The starting design, a 75-residue minibinder, lay with its second and third helices against a gastropod protein annotated as a disease resistance R13L4/SHOC-2-like LRR domain-containing protein. No experiments were involved: structures and binding effects alike were computed.

Target sequence: MAGKEVAEVVNRCDDAKETHNLDLSGCNLTQIPEAVFLLMRSTTLLTCNLSQNLMKRIPSKLPSKFSSLKELNLATNHLSNLPEELRHLEDLTRLDISHNHFKELPQVVFRIDSLKILSAEENEIVEVDIQRLRALPSISEVNLQGNPLASETHSQLVELKDITVLLTPQDPVLDAVD

Starting binder sequence: MGEYLKEVLERSKALNPEDRAFFMEAKAILMRYMFEEIRKARAKGKSQEVVEEIEREYFDVMKDDINPILADEAQ

In silico complex, binder last:
């Protein structure tokens, strides 16, 4: 079992040398192996896909090692936080943290000035700091569908006009009771 | 170099044949990257100390046949 998965990871790194896109999705990873950083150290990566793994944390050295990323996909893992070092990804335009265990948008998200598209659907997010969200200079789309948003937060997000926010509709029966 | 290769081969014999083949495939790719880096370093006139550091970095990763790549949250 272990050998086939190791060989798959290494082969995907080898493929990324030519494509500049590292796809480690679905590799049963609990952490990023050191071999990945070693194999990629002379390659400029533009995208990194770590989706559909078993990761509980993202290593703080990832942004310095993959400093030119434009897209980072962390969907479908076991994440509840992100390292503050992600703020150093100055070219990052797309971040996918959907299908994880976030209870709030990670604070570092508000420090990624280049971010245009944030996918955060299917988490456990209750509230969103709307002032900080609007302060992001490049943000255009945020997906928050499938989160247990508080009614007031949901109402405020519906009213935003400068950012496309995807939301699960609230139950009008509950609103009518209040 | 040769002492490391002997150790890799002996550890490989302790694995089932399918895993052994996959680990050797992975290590062959790492060896290729290592030799390419060494070739470039020598072409740039780098010292033997730099070459030995490159070797150490790659061999450290390869020594761990069942390394953290597959260290999951095993029960």
């Amino acid at each position: 079992m272990a050998g086939k998965e190791v060989a798959e990871v290494v082969n995907r790194c080898d493929d990324a040398k030519e494509t500049h896109n590292l796809d480690l999705s679905g590799c049963n990873l609990t952490q990023i192996p050191e071999a990945v950083f070693l194999l990629m150290r002379s390659t400029t990566l533009l995208t990194c896909n770590l989706s559909q793994n078993l990761m509980k944390r993202i290593p703080s050295k990832l942004p310095s090692k993959f400093s030119s990323l434009k897209e980072l996909n962390l969907a479908t893992n076991h994440l509840s936080n992100l390292p503050e070092e992600l703020r150093h990804l100055e070219d990052l335009t797309r971040l996918d943290i959907s299908h994880n265990h976030f209870k709030e948008l990670p604070q570092v998200v508000f420090r990624i000035d280049s971010l245009k598209i944030l996918s955060a659907e299917e988490n456990e997010i209750v509230e969103v700091d709307i002032q900080r969200l609007r302060a992001l200079p490049s943000i255009s789309e945020v997906n928050l569908q499938g989160n247990p948003l508080a009614s007031e937060t949901h109402s405020q997000l519906v009213e935003l006009k400068d950012i496309t926010v995807l939301l699960t509709p609230q139950d009008p029966v509950l609103d009518a009771v209040d | 170099m040769g002492e490391y290769l002997k150790e890799v081969l002996e550890r490989s014999k302790a694995l089932n044949p399918e895993d052994r083949a996959f680990f050797m495939e992975a290590k062959a790719i790492l060896m290729r990257y290592m030799f390419e880096e060494i070739r470039k370093a020598r072409a740039k006139g780098k010292s033997q100390e730099v070459v030995e550091e490159i070797e150490r970095e790659y061999f450290d990763v390869m020594k761990d046949d069942i390394n953290p790549i597959l260290a999951d949250e095993a029960q």

Along binder helix 2, F22, F23, A26, I29 and L30 covered a stretch of the target from A2 to D14, along with its L39. Binder D19 hydrogen-bonded to the backbone of target M1 and G3, and E25 to target N11. Binder R32 and Y33 both engaged target D14, through a salt bridge and a hydrogen bond respectively. From helix 3, Y58 and V61 rested on the target patch formed by E34, A35 and L38, while binder E37 and E57 paired with target R41. Each trial made replacements in the best design so far, the incumbent, and was judged against it.

In the first trial, the F23M/E25M/I69K variant's predicted affinity for the target decreased. Methionine at 23 kept the phenylalanine's contacts with target G3 and V6 but lost A2, and methionine at 25 could not reproduce the glutamate's hydrogen bond to target N11. Position 69 had no lasting contact either way. Either loss may have contributed, and the starting design stayed.

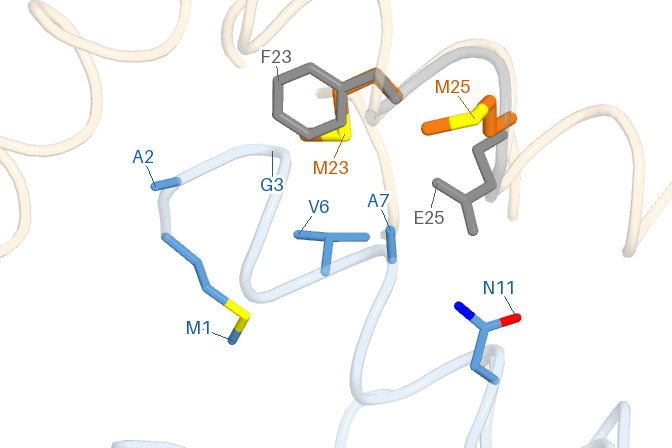
F23M and E25M near target M1, A2, G3, V6, A7 and N11, with old side chains gray, new ones orange and target residues blue. Dashes in these pictures mark polar contacts in a single prediction; only those that persist from model to model count as bonds in the text.

The modelled interface after L70I was plausibly as stable as before. Neither isomer touched the target consistently from this helix 3 position, so moving the side chain's branch point probably mattered little. The replacement was not kept.

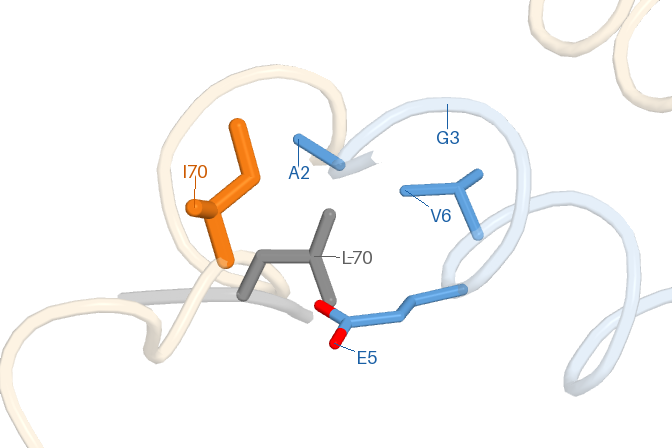
L70I with target A2, G3, E5 and V6.

In the A26M variant, the binder's predicted hold on the target was much weaker. The alanine had sat against target V10, whereas the longer methionine reached V6 and A35 in a shifted pose. Some neighbors found new partners, but binder F22 left target G3 and K4, and D19 lost its hydrogen bond to G3. The site apparently lacked room for the larger side chain.

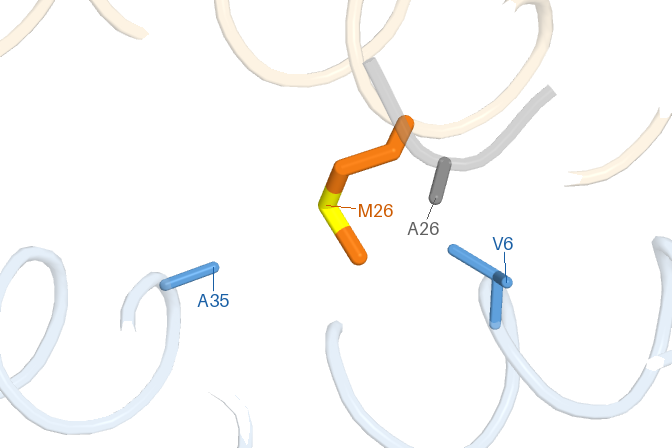
A26M with target V6 and A35, the old binder laid onto the new pose.

Against the incumbent, A26V was predicted to bind far more weakly. Valine retained target V10 and added V6 and A7, but touching more residues did not mean fitting better. With methionine, this suggested that the helices approached too closely here for even a small branched side chain. Alanine stayed.

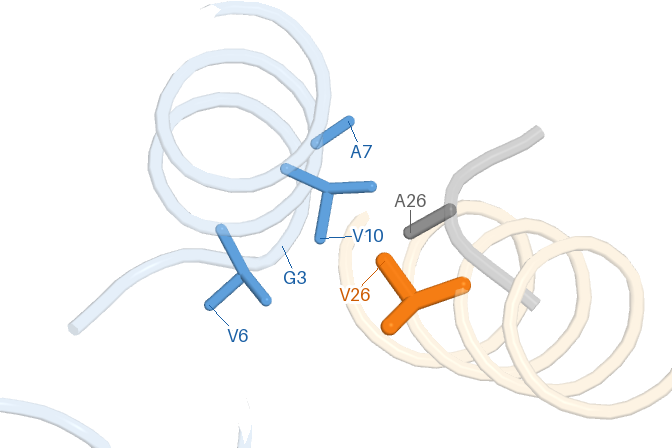
A26V with target G3, V6, A7 and V10.

For the F22Y/K27F/D64E variant, the computed strength of binding grew. Tyrosine covered target G3, K4 and A7 as phenylalanine had, position 27 remained out of steady contact, and the longer acid at 64 just grazed target E34. The pose shifted: binder E25, D65 and I69 gained packing against target N11, A35 and G3 respectively, while F23 left G3 and V6 and D19 lost its bond to G3. The new seating may explain the gain, though no single replacement could be credited. This variant became the incumbent.

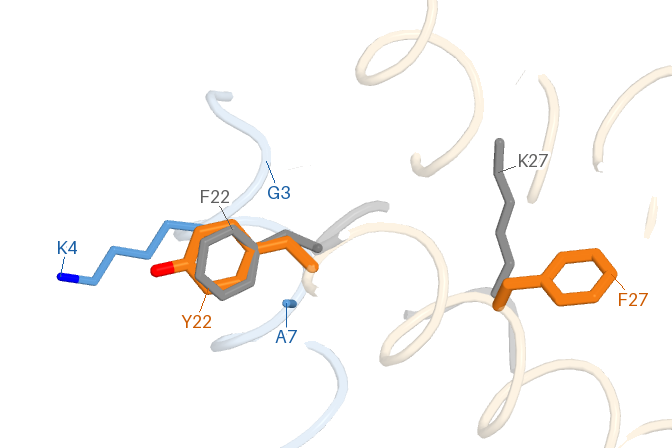
F22Y and K27F with target G3, K4 and A7.

The I29P/L30S/I69L variant's predicted affinity fell sharply, and it could not be placed on the target with confidence. In the incumbent, I29 had lain against target V10, N11 and D14, L30 against L39, and I69 against G3 and V6. Proline disrupts a helix's backbone hydrogen bonding and serine offers little nonpolar surface, so damage to helix 2 was a likely cause, though not an isolated one.

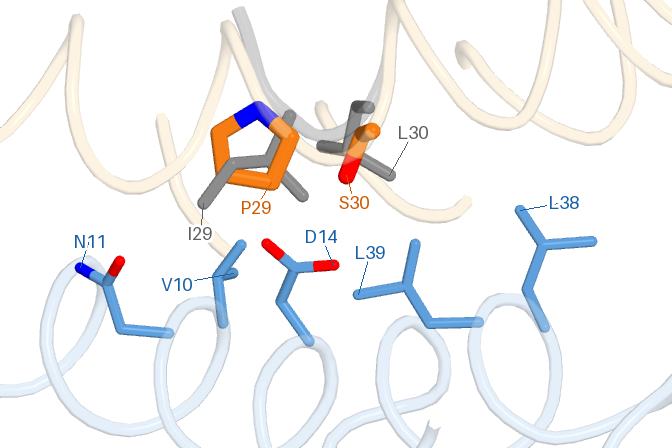
I29P and L30S with target V10, N11, D14, L38 and L39, the variant laid onto the earlier design's pose.

After R32N/E37I, the modelled interface was plausibly far less stable, again with no reliable pose. Binder R32 had formed a salt bridge with target D14, and E37 another with target R41. Neutral asparagine and nonpolar isoleucine could supply neither, suggesting that at least one of these charge pairs helped locate the binder.

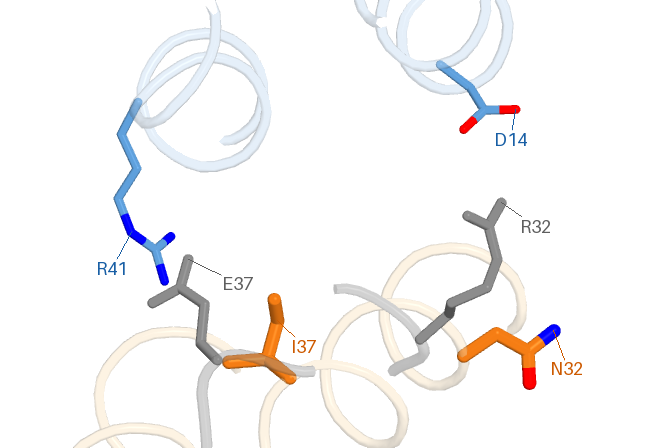
E37I and R32N with target D14 and R41.

In the Y22N/R32K/D65H variant, the computed hold on the target was weaker. Asparagine still met target G3, K4 and A7, but without an aromatic ring's broad face. Lysine only brushed target D14, where arginine had made a salt bridge. Histidine kept target P33 and A35 and added V6, but gave up the aspartate's hydrogen bonds to the backbone of E34 and A35. Any of these could have contributed, and the incumbent stood.

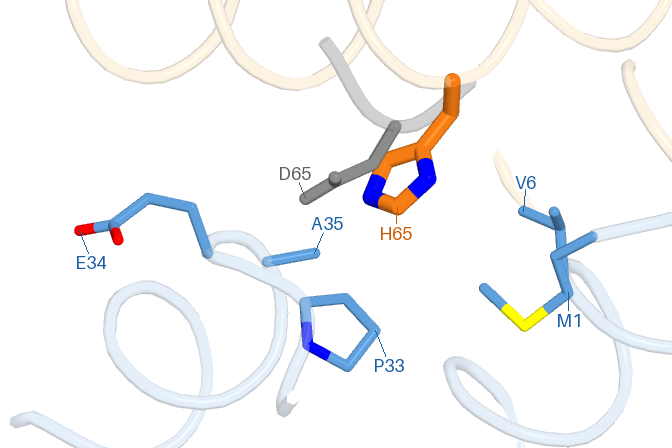
D65H with target M1, V6, P33, E34 and A35.

Y58S gave much weaker predicted binding than the incumbent. The tyrosine had packed against target L38, which the short serine scarcely reached. Binder Y33 took up contact with L38 and left target D14, while A26 lost target V10. The large ring thus seemed both to cover an exposed leucine and to support the arrangement of helix 2.

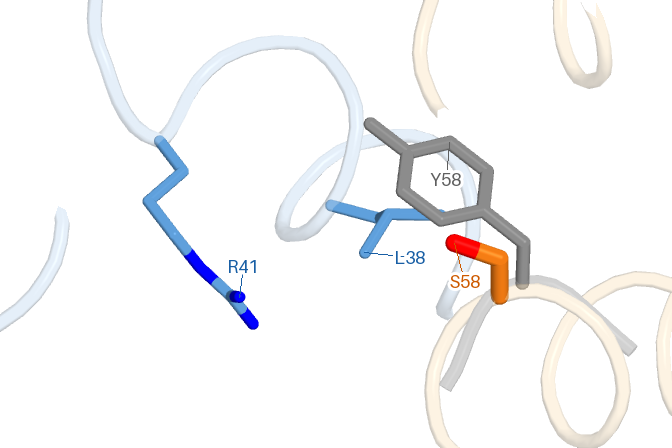
Y58S with target L38 and R41.

For the R39E variant, the expected strength of binding persisted. Binder position 39 had no stable contact with either charge, which probably made the reversal easy to absorb. Binder R32 came near the like-charged target K17 without evident cost. The incumbent was retained.

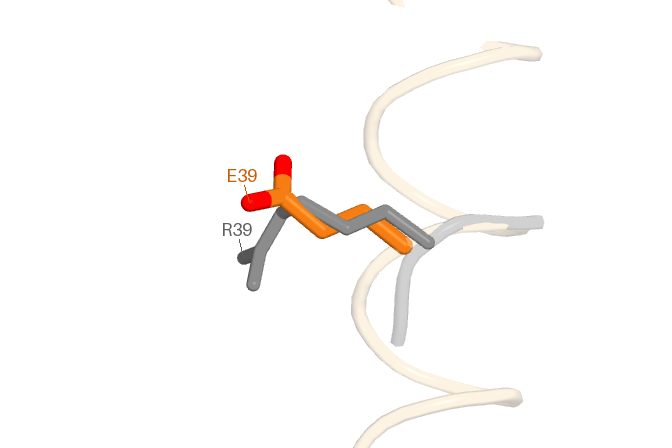
R39E, with no target residue close enough to be drawn.

The D72V variant's predicted affinity was maintained. The aspartate, near the end of helix 3, had only skimmed target A2, and valine made no regular contact, so there was seemingly little to lose. Aspartate stayed.

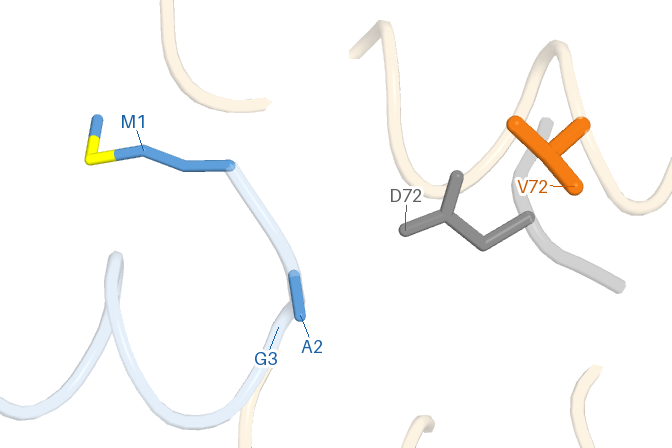
D72V with target M1, A2 and G3.

The computed interface after D19S/P68Q was plausibly more stable. Neither residue at 19 held a steady contact in this setting, while glutamine at 68 lightly touched target M1 and Q31, which proline had not. Binder D72 now packed on target M1 and A2. Binder D65 gained target V6 but lost P33 and its backbone bond to E34, and E25 lost packing on N11. Removing a proline may have let helix 3 settle better, although the replacements were not tested separately. Both were carried forward.

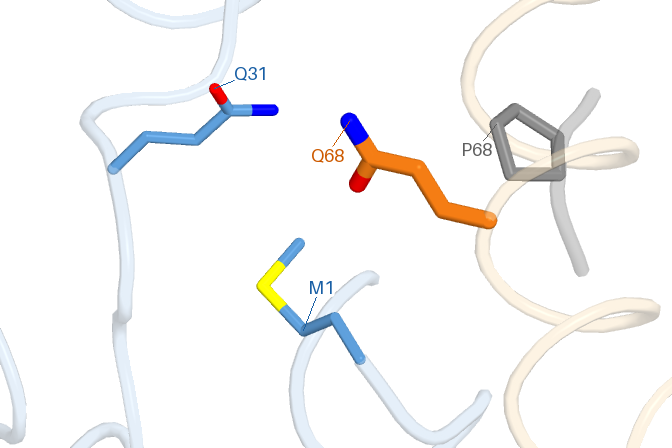
P68Q with target M1 and Q31, the old binder laid onto the new pose.

In the D65L variant, the predicted hold on the target was stronger. By then the aspartate's only listed partner was target V6, a poor match for a charged group. Leucine packed against both V6 and A35, plausibly burying nonpolar surface without the cost of stripping water from a carboxylate. This single replacement produced the new incumbent.

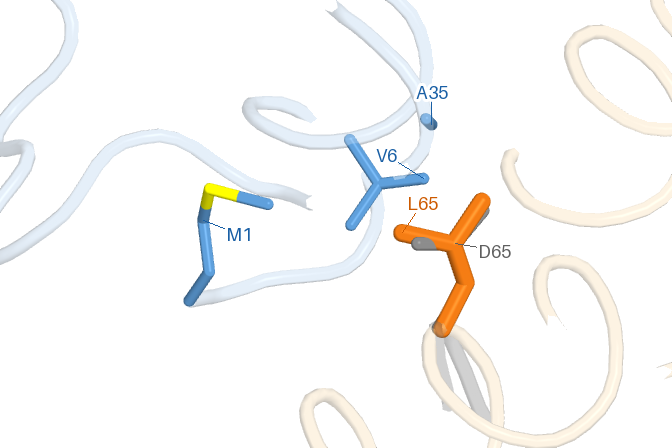
D65L with target M1, V6 and A35.

Y33S and the incumbent were about equivalent in predicted binding. The tyrosine had hydrogen-bonded to target D14 and packed on D14, K17 and L39, whereas serine made just a hydrogen bond to K17. The contacts did not explain why losing so much cost so little. Tyrosine was retained.

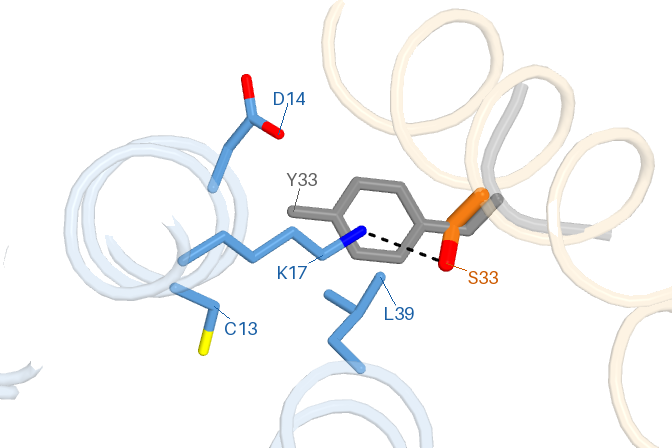
Y33S with target C13, D14, K17 and L39.

For the R32K/E37D variant, the modelled strength of binding held steady. Lysine formed the salt bridge to target D14 this time, and aspartate kept the one to target R41. Set beside R32N/E37I, this suggested that charge mattered more than exact side-chain length at this pair of positions. The incumbent was unchanged.

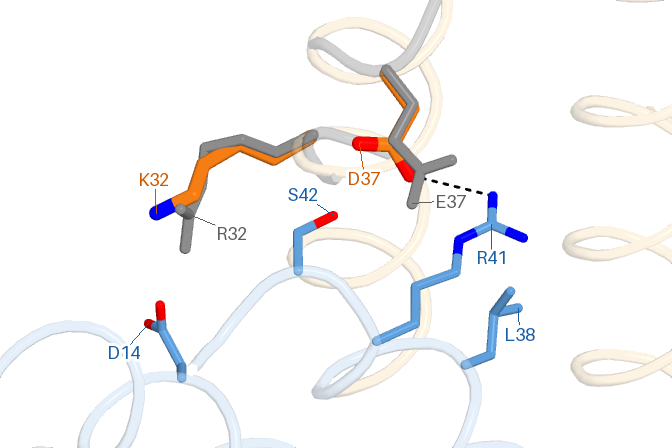
E37D and R32K with target D14, L38, R41 and S42.

The A26F/Y33K/Q68V variant's computed affinity dropped steeply, and no dependable pose emerged. The replacements removed the alanine against target V10, the tyrosine spanning target D14, K17 and L39, and the glutamine grazing M1 and Q31. Given the earlier results at 26, the bulky phenylalanine was the leading suspect, though lysine might also have been repelled by target K17.

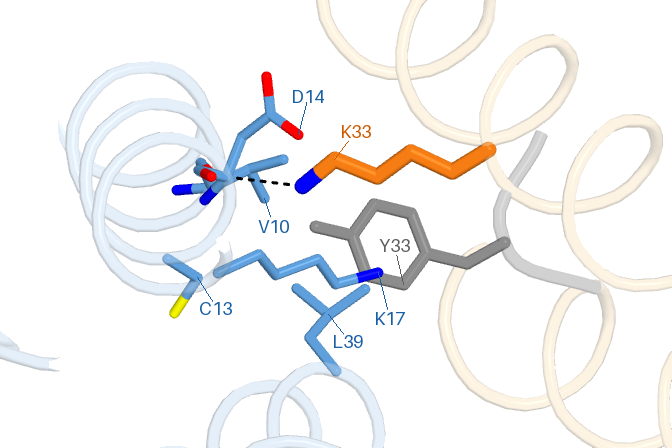
Y33K with target V10, C13, D14, K17 and L39.

After Y22H/L30Y/Y33H, the predicted interface was plausibly less stable. Histidine at 22 kept target G3 and K4 but lost A7, and histidine at 33 kept the hydrogen bond to target D14 without packing on it. Tyrosine at 30 extended beyond target L39 to V10, A35 and L38 and bonded to the A35 backbone, while binder V61 lost target E34. Crowding at 30 or reduced coverage at 22 could have outweighed the added contacts.

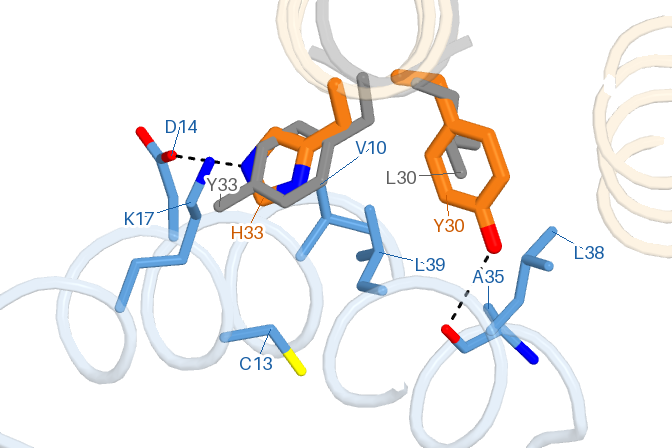
Y33H and L30Y with target V10, C13, D14, K17, A35, L38 and L39.

The best design overall was the one reached with D65L, carrying D19S/F22Y/K27F/D64E/D65L/P68Q. It was predicted to bind far better than the start, with a confidently modelled interface.

Final binder sequence: MGEYLKEVLERSKALNPESRAYFMEAFAILMRYMFEEIRKARAKGKSQEVVEEIEREYFDVMKELINQILADEAQ

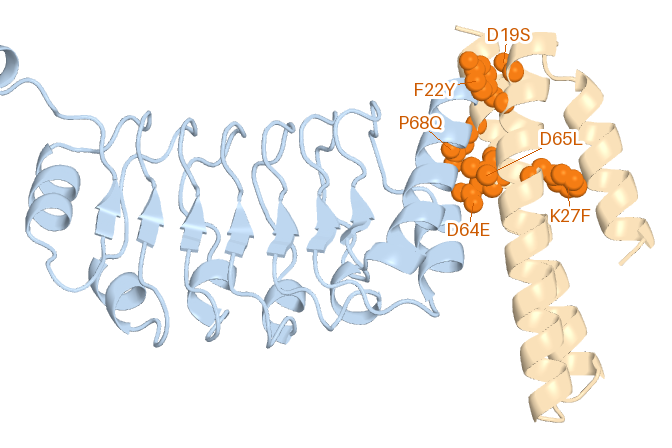
The final complex, with the target pale blue, the binder pale orange and side chains that differ from the start as orange spheres.

For this target, the predictions favored a close fit over its nonpolar surface, flanked by complementary charges. The clearest preferences on the binder were a small alanine at 26 against target V10, a large tyrosine at 58 over target L38, and leucine over aspartate at 65 between target V6 and A35. With less direct evidence, they favored a tyrosine or phenylalanine at 22 across target G3, K4 and A7, aliphatic residues at 29 and 30, a positive charge at 32 facing target D14, and an acid at 37 facing target R41. Binder E25, E57, V61 and I69 also lined the final interface, though none was varied alone. Position 33 tolerated serine, and single replacements at 39, 70 and 72 made little difference.

The changes to avoid, by these predictions, were added bulk at 26, a small residue at 58, removal of both salt bridges and, probably, proline within the contacting helices. Extra contacts alone were no assurance of stronger predicted binding.